Substitutions in an antibody against a septum formation-related protein

The target was a septum formation-related domain-containing protein from an Actinomycetota bacterium: MNAITIKRITFGIFAITFVISSCGKGAQGDSFGVVINVGDCSNSNLSQIVDKLELVPCDEPHALEAYSIVTSSATTYPGADALEVFAEQSCIDEFFGYVGVELPQSILYYTYVYPSVTSWNIKSDRSVVCFIYKATEPLLTKSVKGSKL

The starting antibody Fv, numbered sequentially along each chain (H: for heavy, L: for light, no prefix for target residues), was: VH: DVQLQESGPSLVKPSQTLSLTCSVTGDRFFSFKWSWIRKFPGNRLEYMGYVNILGHAGYNPSLKSRISITRDTSKNQYYLDLNSVTTEDTATYYCANNPLEYWGQGTLVTVSA VL: DIVLTQSPATLSVTPGNSVSLSCRASQSVDIKLHWYQQKSHESPRLLIKYSSYRMSGIPSRFRGRGRGTRFRLSINSVETEDFGMYFCQQSHSRLRTFGGGTKLEIK

Predicted starting complex, target first:
């Protein structure tokens, strides 16, 4: 019904009016153009994406599912090599908790995206997005969360 | 079925640049990191490097001054350029996905005057 | 760089006998060690991922074990189609490396 309203109150101590942003864990890279949340599914081919990732319901055929979003704590852009190492380890660490089996036992693959220097500096992007994917047909028709696939 | 296919010259002269293309064709195939590997006469495999979906590449230090791995996502193609070749670069060249499960057929490149 | 040392370089065996191939890493790779077979005129074929996890379609006579720096591939009752090259490969580092290979040949 009512929007969140924060009244401005001034005392001898500063009262700051805040606009509360939605709590999205999504990442928006230069290649995606969309907020991504854990559990989002897509049938876009990331190796061929030139503009944006297109989301689909997880009960429709899809090849990708975002399974974790991990924030870098670095204060300055750490470089692509360092971000790749961080992303690799983070996405490996997050796999079991989402899928329900250890990576070596899974039929699923993982990948990730991490910020460019441009998205880091211009959009304040700090997010690594971990994706589960299926390399070949048949496509997935359900979320893989807890699937033990 | 999915096919990875290497293409390019089979004969290159010393000091030239070796340029190869990896094309992915056939059934739908998803991969997000692409590697180049070569096999020398005598059956030694060497991992040359990779390019990921963000266009970031990593290279074997022994090749770093001479190698470039790039991609064209609109064509689903991945490229190897190896500069200043010598006869020691004669090998069969493979492209592969990560985690090196699907490999191309390989292309023999001979470096000879 | 992580160096993988395979031994022996060549292993001659009569079909029906069993063999064991060794791979040593210059530093720990935990379980991130994988085994490949390459027959003449073929591309490498992934046999075993993560030290001990056999790929679908790989015969049960192939078994891998190891963790850290020492790994072995065993082939029980070698068959004629098993002859060829065997390579270990590590995925602990961003830049993968291969062992020098073991040639399995008929005695």
């Amino acid at each position: 019904m009512n929007a969140i309203t924060i009244k401005r109150i001034t005392f001898g101590i500063f009262a700051i009016t805040f606009v509360i942003s939605s709590c999205g864990k999504g990442a928006q890279g230069d290649s995606f153009g969309v907020v991504i949340n854990v559990g989002d599914c897509s049938n876009s081919n990331l190796s061929q994406i030139v503009d944006k990732l297109e989301l689909v319901p997880c009960d429709e055929p899809h090849a990708l599912e975002a399974y974790s979003i991990v924030t870098s704590s670095a204060t300055t852009y750490p470089g692509a090599d360092a971000l790749e190492v961080f992303a690799e380890q983070s996405c490996i660490d997050e796999f079991f908790g989402y899928v329900g089996v250890e990576l070596p036992q899974s039929i699923l693959y993982y990948t990730y995206v991490y910020p460019s220097v441009t998205s880091w500096n211009i959009k304040s992007d700090r997010s690594v997005v971990c994706f589960i994917y299926k390399a070949t047909e048949p496509l997935l028709t359900k979320s893989v969360k807890g699937s033990k696939l | 079925d999915v096919q990875l296919q290497e293409s390019g010259p089979s004969l290159v002269k010393p000091s030239q640049t070796l340029s190869l293309t990896c094309s992915v064709t056939g059934d739908r195939f998803f991969s997000f990191k692409w590697s180049w590997i070569r096999k020398f006469p005598g059956n030694r495999l060497e991992y040359m490097g990779y390019v990921n979906i963000l266009g970031h590449a990593g290279y074997n230090p022994s090749l770093k001054s001479r190698i470039s791995i790039t991609r064209d996502t609109s064509k689903n193609q991945y490229y190897l350029d190896l500069n200043s070749v010598t006869t020691e670069d004669t090998a069969t060249y493979y492209c592969a996905n990560n985690p090196l499960e699907y490999w191309g057929q390989g292309t023999l490149v001979t470096v000879s005057a | 760089d992580i160096v993988l040392t395979q031994s022996p370089a060549t292993l001659s065996v009569t079909p029906g006998n069993s063999v064991s191939l060794s791979c040593r890493a210059s530093q720990s790779v935990d379980i991130k060690l994988h085994w490949y077979q390459q027959k003449s005129h073929e591309s490498p074929r992934l046999l075993i991922k993560y030290s001990s996890y056999r790929m679908s379609g790989i015969p049960s006579r192939f078994r891998g074990r190891g963790r850290g720096t020492r790994f072995r591939l065993s082939i029980n009752s070698v068959e004629t189609e098993d002859f060829g090259m065997y390579f270990c490969q590590q995925s602990h580092s961003r830049l993968r490396t291969f062992g020098g290979g073991t040639k399995l040949e008929i005695k």

Every structure and outcome here reflects a computed view of the interface, not a laboratory measurement.

1. The first mutant changed H:Phe32 to Leu, H:Pro99 to Ser and H:Glu101 to His. The phenylalanine had rested against Leu64, Thr111 and Tyr133, while the proline packed against Tyr109 and the glutamate hydrogen-bonded to it. The predicted verdict was a greatly impaired binder, so the starting design remained the running best. The leucine reached Leu46 and Thr111, but the serine had no stable partner, the histidine only grazed Tyr109, and H:Tyr50 lost its hydrogen bond to Glu84. Releasing Tyr109 probably contributed to the drop.

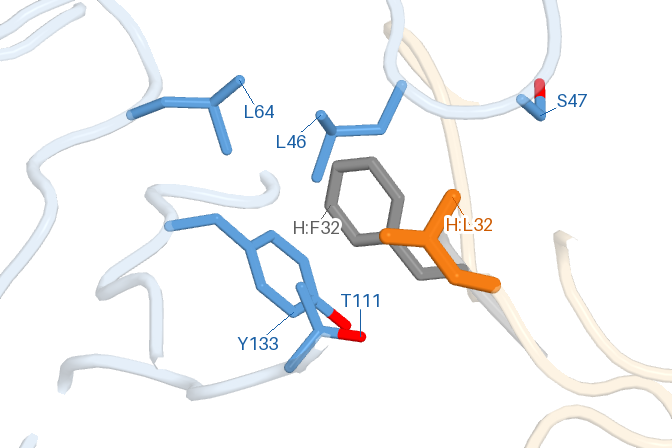
H:Phe32 to Leu, with the old side chain in gray, the new one in orange and target residues, including Leu46, Thr111 and Tyr133, in blue. In every panel, a dashed line is a polar contact in that particular model; the text goes by what most predictions agree on, which may be fewer bonds.

2. Next came H:Ser31 to Thr, H:Tyr102 to Pro and L:Tyr53 to Arg. The serine had brushed Ser47 and Tyr133, H:Tyr102 had brushed Tyr109 and Thr136, and L:Tyr53 had lain against Pro104 and Gln105. The set appeared to impair predicted binding and was dropped. The threonine skimmed Ser47, the proline made no lasting contact, and the arginine hydrogen-bonded to Gln105 but left Pro104. H:Glu101 also lost its bond to Tyr109, perhaps because a proline next door constrained the backbone.

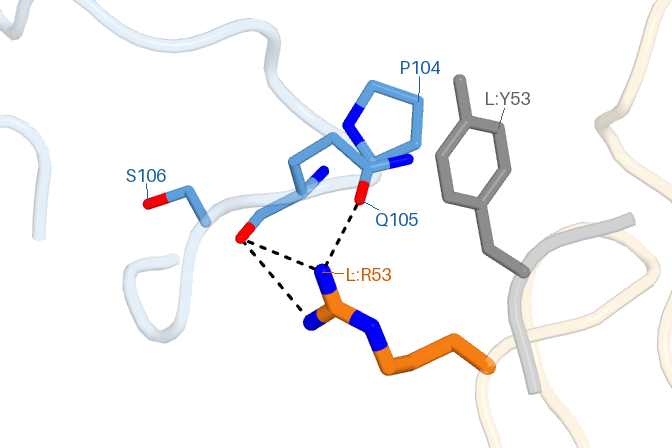
L:Tyr53 to Arg beside Pro104, Gln105 and Ser106.

3. This mutant combined H:Phe32 to Leu with L:Tyr50 to Phe and L:Arg94 to Phe. H:Phe32 had touched Leu64, Thr111 and Tyr133, and the tyrosine Pro104. The arginine had lain along Asp81, Glu84 and Val85, forming a salt bridge with Asp81. Predicted binding was roughly preserved, and the running best stood. The leucine kept Tyr133 and L:Phe50 kept Pro104, while L:Phe94 only grazed Val85. New contacts, including a salt bridge from H:Lys33 to Glu88, may have offset the losses. Leucine was tolerated in this company, which cast more suspicion on the first mutant's CDR-H3 substitutions.

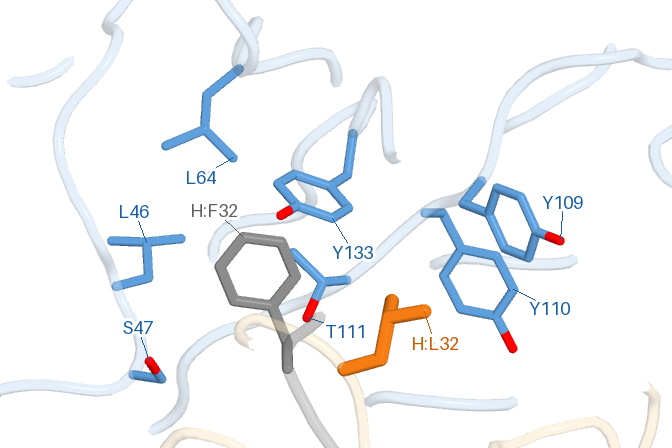
H:Phe32 to Leu among Leu64, Tyr109, Thr111 and Tyr133.

4. Three tyrosines changed together: H:Tyr50 to Ile, L:Tyr50 to Asp and L:Tyr53 to Leu. The first had packed against Glu84 and hydrogen-bonded to it, and the light-chain pair had covered Pro104, with L:Tyr53 also touching Gln105. The prediction was a far looser binder than the running best, and it was discarded. The antibody could not be placed reliably, so no new contacts could be read. Aromatic rings stack well on proline, and removing both beside Pro104 may have been costly.

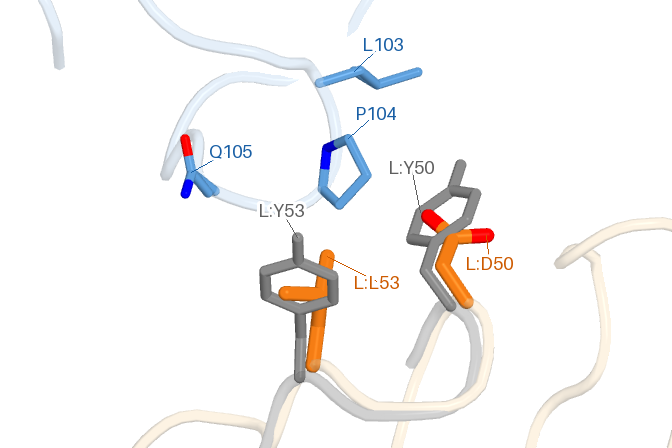
L:Tyr53 to Leu and L:Tyr50 to Asp near Leu103, Pro104 and Gln105, with the mutant laid onto the earlier design's pose.

5. The substitutions here were H:Tyr50 to Asp, H:Asn52 to Val and H:Tyr102 to Met. H:Tyr50 and H:Asn52 had both hydrogen-bonded to Glu84, the asparagine also to Tyr114, while H:Tyr102 had skirted Tyr109 and Thr136. The computed verdict was a severely impaired binder, which was not kept. In a shifted pose, the aspartate and methionine found no stable partners and the valine scarcely reached Glu84 and Tyr114. Trading two hydrogen-bond donors for a negative charge and a hydrocarbon probably suited this acidic helix poorly.

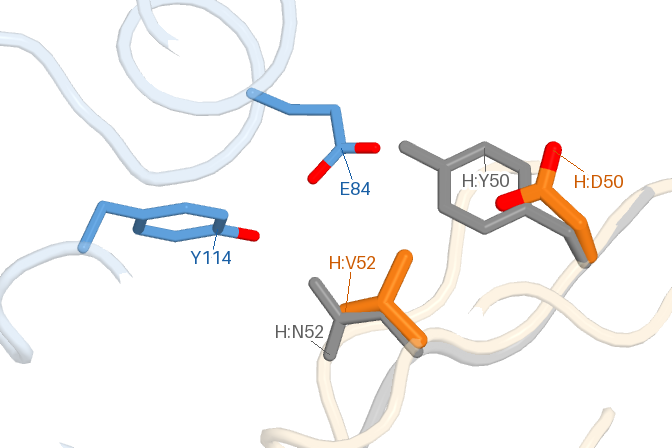
H:Asn52 to Val and H:Tyr50 to Asp near Glu84 and Tyr114, with the old binder laid onto the new pose.

6. The next mutant carried H:Ile53 to Trp, H:His56 to Lys and L:Ile31 to Met. H:Ile53 had touched Leu46, the histidine had touched Ala80 and hydrogen-bonded to Asp81, and L:Ile31 had grazed Pro104. Together they appeared to impair modelled binding greatly and were dropped. The tryptophan settled on Val113, which H:Leu54 lost, and the methionine had no steady partner. The lysine gained a salt bridge to Asp81, but H:Tyr50 and L:Arg94 stopped packing against Glu84. The bulky indole may have crowded its loop, outweighing the new charge pair.

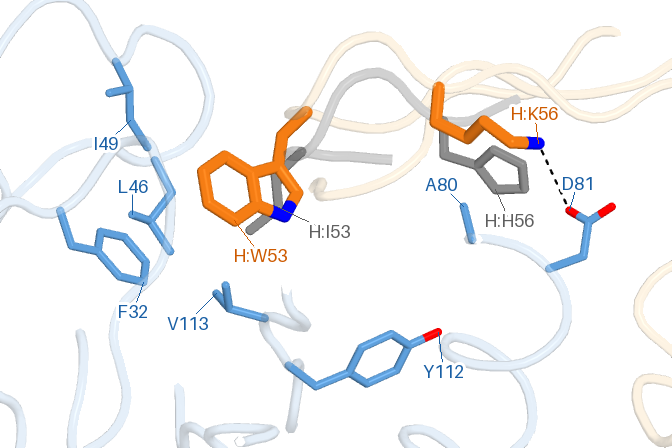
H:Ile53 to Trp and H:His56 to Lys with Leu46, Ala80, Asp81 and Val113.

7. This mutant changed H:Phe29 to Tyr, L:Lys49 to Tyr and L:Tyr50 to Val. The phenylalanine had leaned on Ala135, the lysine had hydrogen-bonded to the Ser106 backbone, and the tyrosine had covered Pro104. Predicted binding was impaired, leaving the running best unchanged. The antibody shifted, bringing H:Tyr29 to Ala63 and Leu139, and L:Tyr49 took over Pro104 while the valine lost touch. Gains and losses elsewhere were mixed, so the contacts gave no clear explanation.

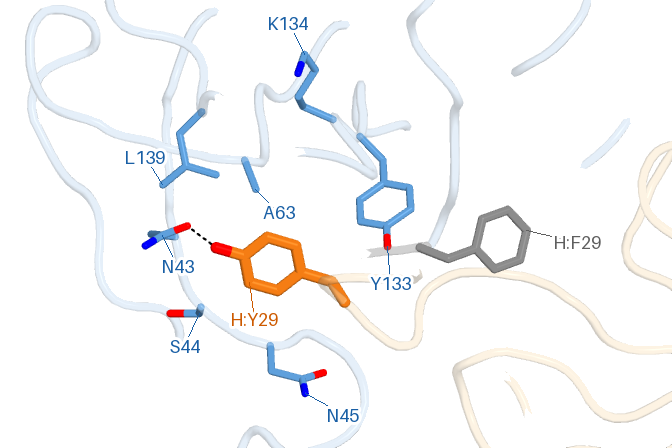
H:Phe29 to Tyr near Ala63, Tyr133 and Leu139, with the old binder laid onto the new pose.

8. Then came H:Phe30 to Ile, H:Leu54 to Val and H:Asn98 to Ile. The phenylalanine had nestled among Asn45, Ala63, Tyr133 and Ala135, bonding backbone to backbone with Ala135. The leucine had covered Val113 and Tyr114, and the asparagine had brushed Tyr133. The mutant was expected to bind far more loosely than the running best and was set aside. H:Ile30 kept only the packing against Ala135, and the other two made no stable contact. The smaller, beta-branched side chains at H:30 and H:54 probably left two hydrophobic patches underfilled.

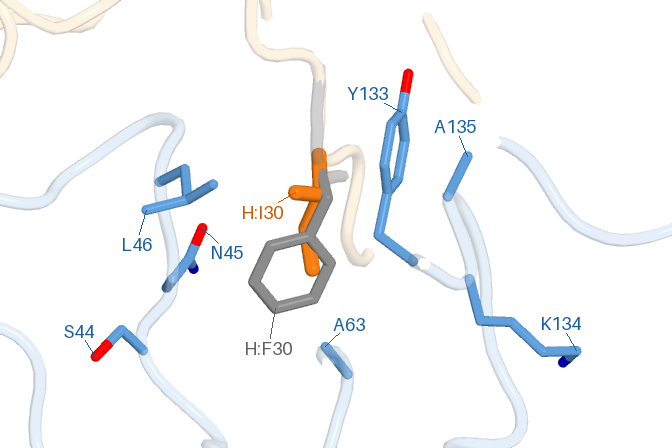
H:Phe30 to Ile among Asn45, Ala63, Tyr133 and Ala135.

9. Another mutant tried H:Phe30 to Tyr, L:Ile31 to Asp and L:Tyr50 to Met. The phenylalanine had filled that same site between Asn45 and Ala135, while L:Tyr50 had pressed on Pro104 and L:Ile31 had just reached it. The predicted verdict was an impaired binder, and it was not carried forward. The pose moved, with H:Tyr30 retaining only Asn45, the aspartate out of contact and the methionine still on Pro104. A hydroxyl is costly to bury without a partner, which may have kept the ring out of its largely nonpolar site.

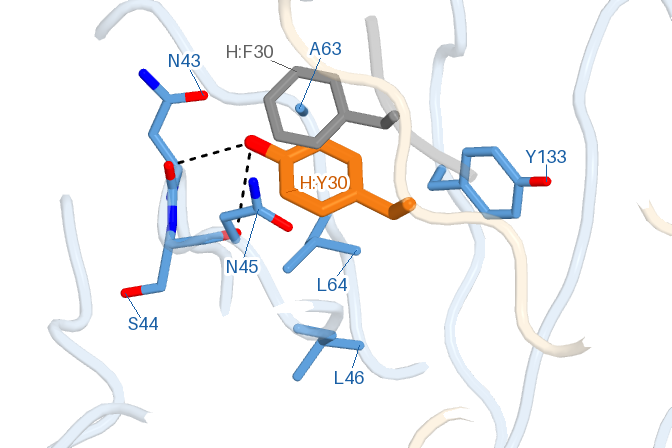
H:Phe30 to Tyr beside Asn45, Ala63, Leu64 and Tyr133.

10. This set was H:Arg28 to Ala, H:Tyr50 to Phe and L:Lys49 to Tyr. The old residues had hydrogen-bonded to Asn43, Glu84 and Ser106 respectively, and the arginine had also lain against Glu137. The substitutions appeared to weaken predicted binding and were dropped. In a shifted pose, the alanine had no lasting contact, the phenylalanine still leaned on Glu84 and the tyrosine met Pro104. Each position gave up hydrogen bonding, but their shares of the cost could not be separated.

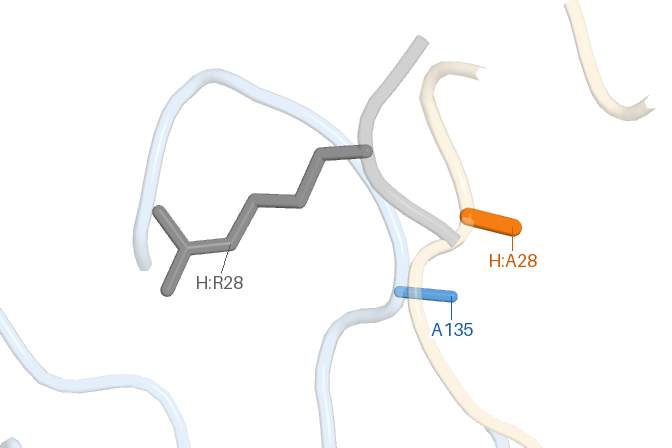
H:Arg28 to Ala near Ala135, with the old binder laid onto the new pose.

11. The next mutant changed H:Arg28 to Tyr, H:Ile53 to Val and H:Leu54 to Met. The arginine had engaged Asn43 and Glu137, the isoleucine Leu46, and the leucine Val113 and Tyr114. Predicted binding was improved, and this became the running best. The pose shifted, placing H:Tyr28 on Ala63 and Leu139 and giving H:Val53 a backbone hydrogen bond to Ser47. H:Met54 kept the leucine's partners and added the target's Phe32. H:Ser31 gained a backbone hydrogen bond to Thr111, although H:Asp27 drew near the like-charged Glu137. Broader hydrophobic packing plausibly repaid the loss of the arginine's hydrogen bonds, though no substitution was tested alone.

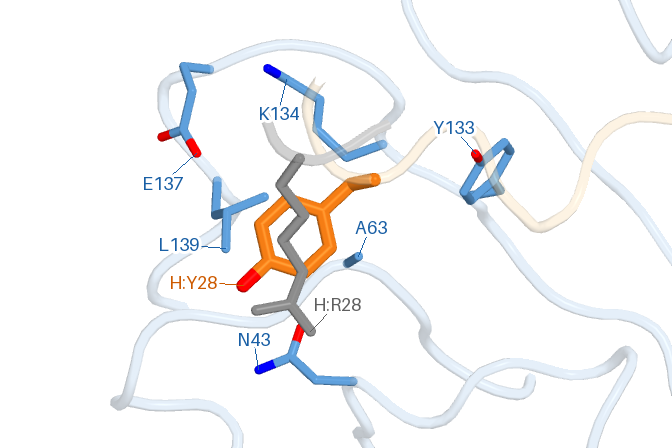
H:Arg28 to Tyr with Asn43, Ala63, Glu137 and Leu139.

12. On that background came H:Phe32 to Tyr, H:Tyr102 to Thr and L:Tyr53 to Trp. The phenylalanine now lay against Tyr109, Tyr133 and Ala135, H:Tyr102 skirted Tyr109 and Thr136, and L:Tyr53 covered Pro104 and Gln105. The mutant was predicted to be a looser binder than the running best and was discarded. The tryptophan kept both partners and the threonine had none. H:Tyr32 moved to Thr111 and Tyr112 as the pose changed, H:Tyr28 lost Ala63, and H:Ser31 lost its hold on Thr111 and Tyr133. The added hydroxyl may have unsettled CDR-H1.

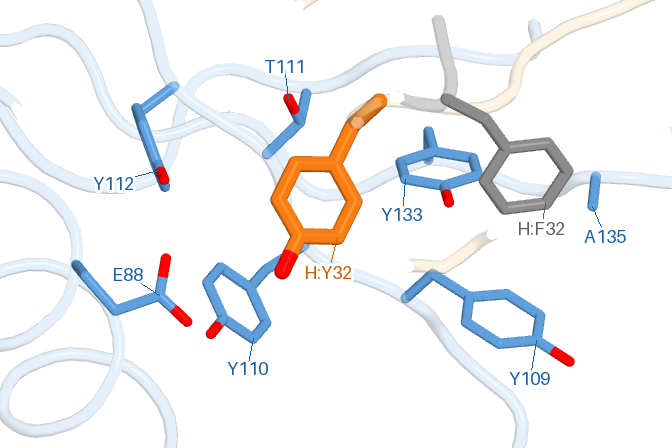
H:Phe32 to Tyr among Tyr109, Thr111, Tyr112 and Tyr133.

13. This mutant combined H:Tyr28 to Gly, H:Asn52 to Tyr and H:Tyr102 to Gly. H:Tyr28 had rested on Ala63 and Leu139, the asparagine had hydrogen-bonded to Tyr114, and H:Tyr102 had grazed Tyr109 and Thr136. The modelled verdict was a greatly impaired binder, so the running best stood. H:Tyr52 hydrogen-bonded to Glu84 and Tyr112, but the glycines offered almost no contact, the pose shifted and H:Ser31 again let go of Thr111 and Tyr133. Replacing two rings with flexible glycines probably cost both packing and loop support.

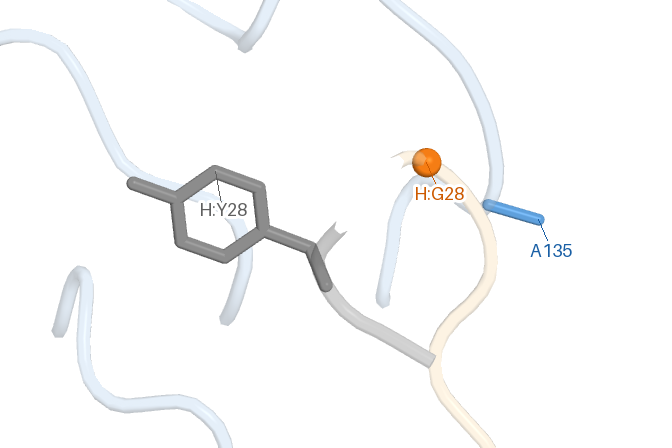
H:Tyr28 to Gly near Ala135, with the old binder laid onto the new pose.

14. Next were H:Asp27 to Ala, H:Ser31 to Asp and L:Ile31 to Tyr. The aspartate had sat close to Glu137, the serine had held Thr111 and Tyr133, and the isoleucine had brushed Pro104. These appeared to impair computed binding and were not kept. In the altered pose, the alanine skimmed Ala135, the tyrosine skimmed Ile92, and H:Asp31 moved to Ser47. A larger, charged residue at H:31 may have fitted poorly against the target's strands, outweighing any relief of repulsion at H:27.

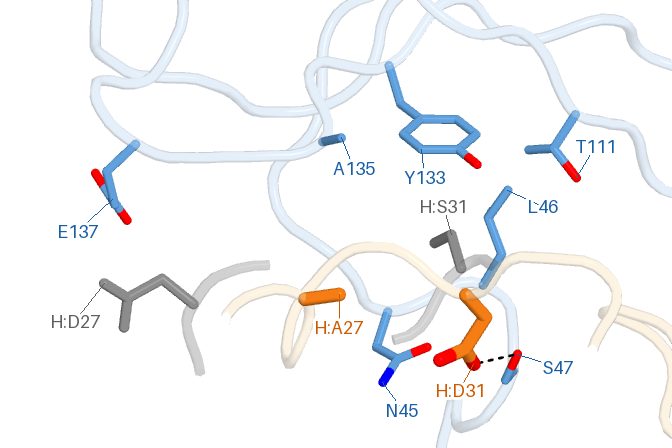
H:Ser31 to Asp and H:Asp27 to Ala with Ser47, Thr111, Tyr133, Ala135 and Glu137.

15. This mutant changed H:Phe29 to Asn, H:Ser31 to Gly and H:Gly58 to Phe. Of these, only the serine had made stable contacts, a backbone hydrogen bond to Thr111 and packing against Tyr133. The prediction was a tighter binder, which became the running best. H:Gly31 formed backbone hydrogen bonds to both Thr111 and Tyr133, and H:Phe30 gained packing against Leu46, Leu64 and Tyr133. H:Asn29 only grazed Tyr133, and H:Phe58 had no steady partner. Removing the serine side chain may have let the loop settle closer, although the other two substitutions could have helped indirectly.

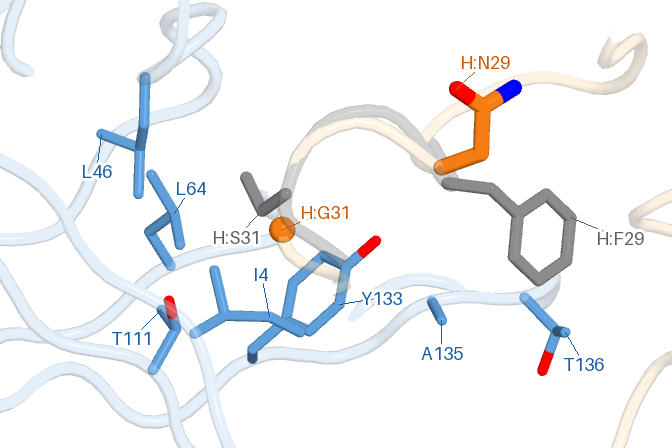
H:Ser31 to Gly and H:Phe29 to Asn with Leu46, Leu64, Thr111 and Tyr133.

The best design overall combined mutants 11 and 15, carrying H:Tyr28, H:Asn29, H:Gly31, H:Val53, H:Met54 and H:Phe58. It was predicted to bind far better than the start, with a confidently modelled interface. Its sequence was: VH: DVQLQESGPSLVKPSQTLSLTCSVTGDYNFGFKWSWIRKFPGNRLEYMGYVNVMGHAFYNPSLKSRISITRDTSKNQYYLDLNSVTTEDTATYYCANNPLEYWGQGTLVTVSA VL: DIVLTQSPATLSVTPGNSVSLSCRASQSVDIKLHWYQQKSHESPRLLIKYSSYRMSGIPSRFRGRGRGTRFRLSINSVETEDFGMYFCQQSHSRLRTFGGGTKLEIK

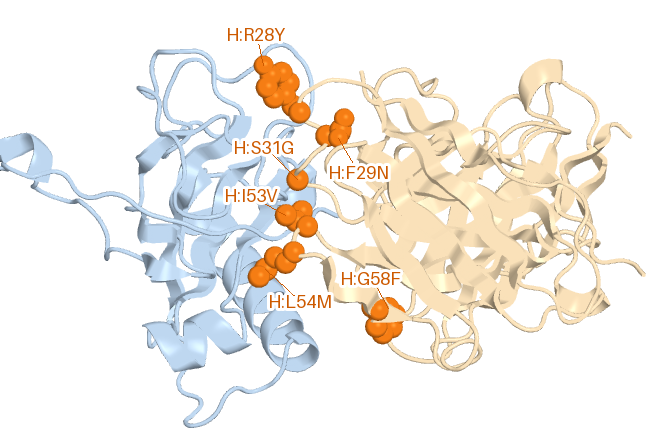
The whole final complex, with the target in pale blue, the binder in pale orange and side chains that differ from the start as orange spheres.

The predictions favored a CDR-H1 lying close against the target's strands. That meant an aromatic ring at H:28 over Ala63 and Leu139, phenylalanines at H:30 and H:32 around Tyr133, and a glycine between them making backbone hydrogen bonds. In CDR-H2, they favored a compact hydrophobic residue at H:53 and a longer one at H:54, reaching the target's Phe32, Val113 and Tyr114.

The acidic helix bearing Asp81, Glu84 and Glu88 was met by positive charges at H:Lys33 and L:Arg94 and hydrogen-bond donors at H:Tyr50 and H:Asn52, though the arginine was replaceable in one mutant. H:Pro99 and H:Glu101 held Tyr109, and rings at L:50 and L:53 covered Pro104.

Because substitutions always came in groups, the warnings remained inferences. The predictions disfavored mutants that added a hydroxyl at H:30 or H:32, shrank H:30 and H:54, put bulk at H:53, placed an acid at H:31 or H:50, removed the rings at L:50 or L:53, or replaced H:Tyr102, despite its slight contact with the target.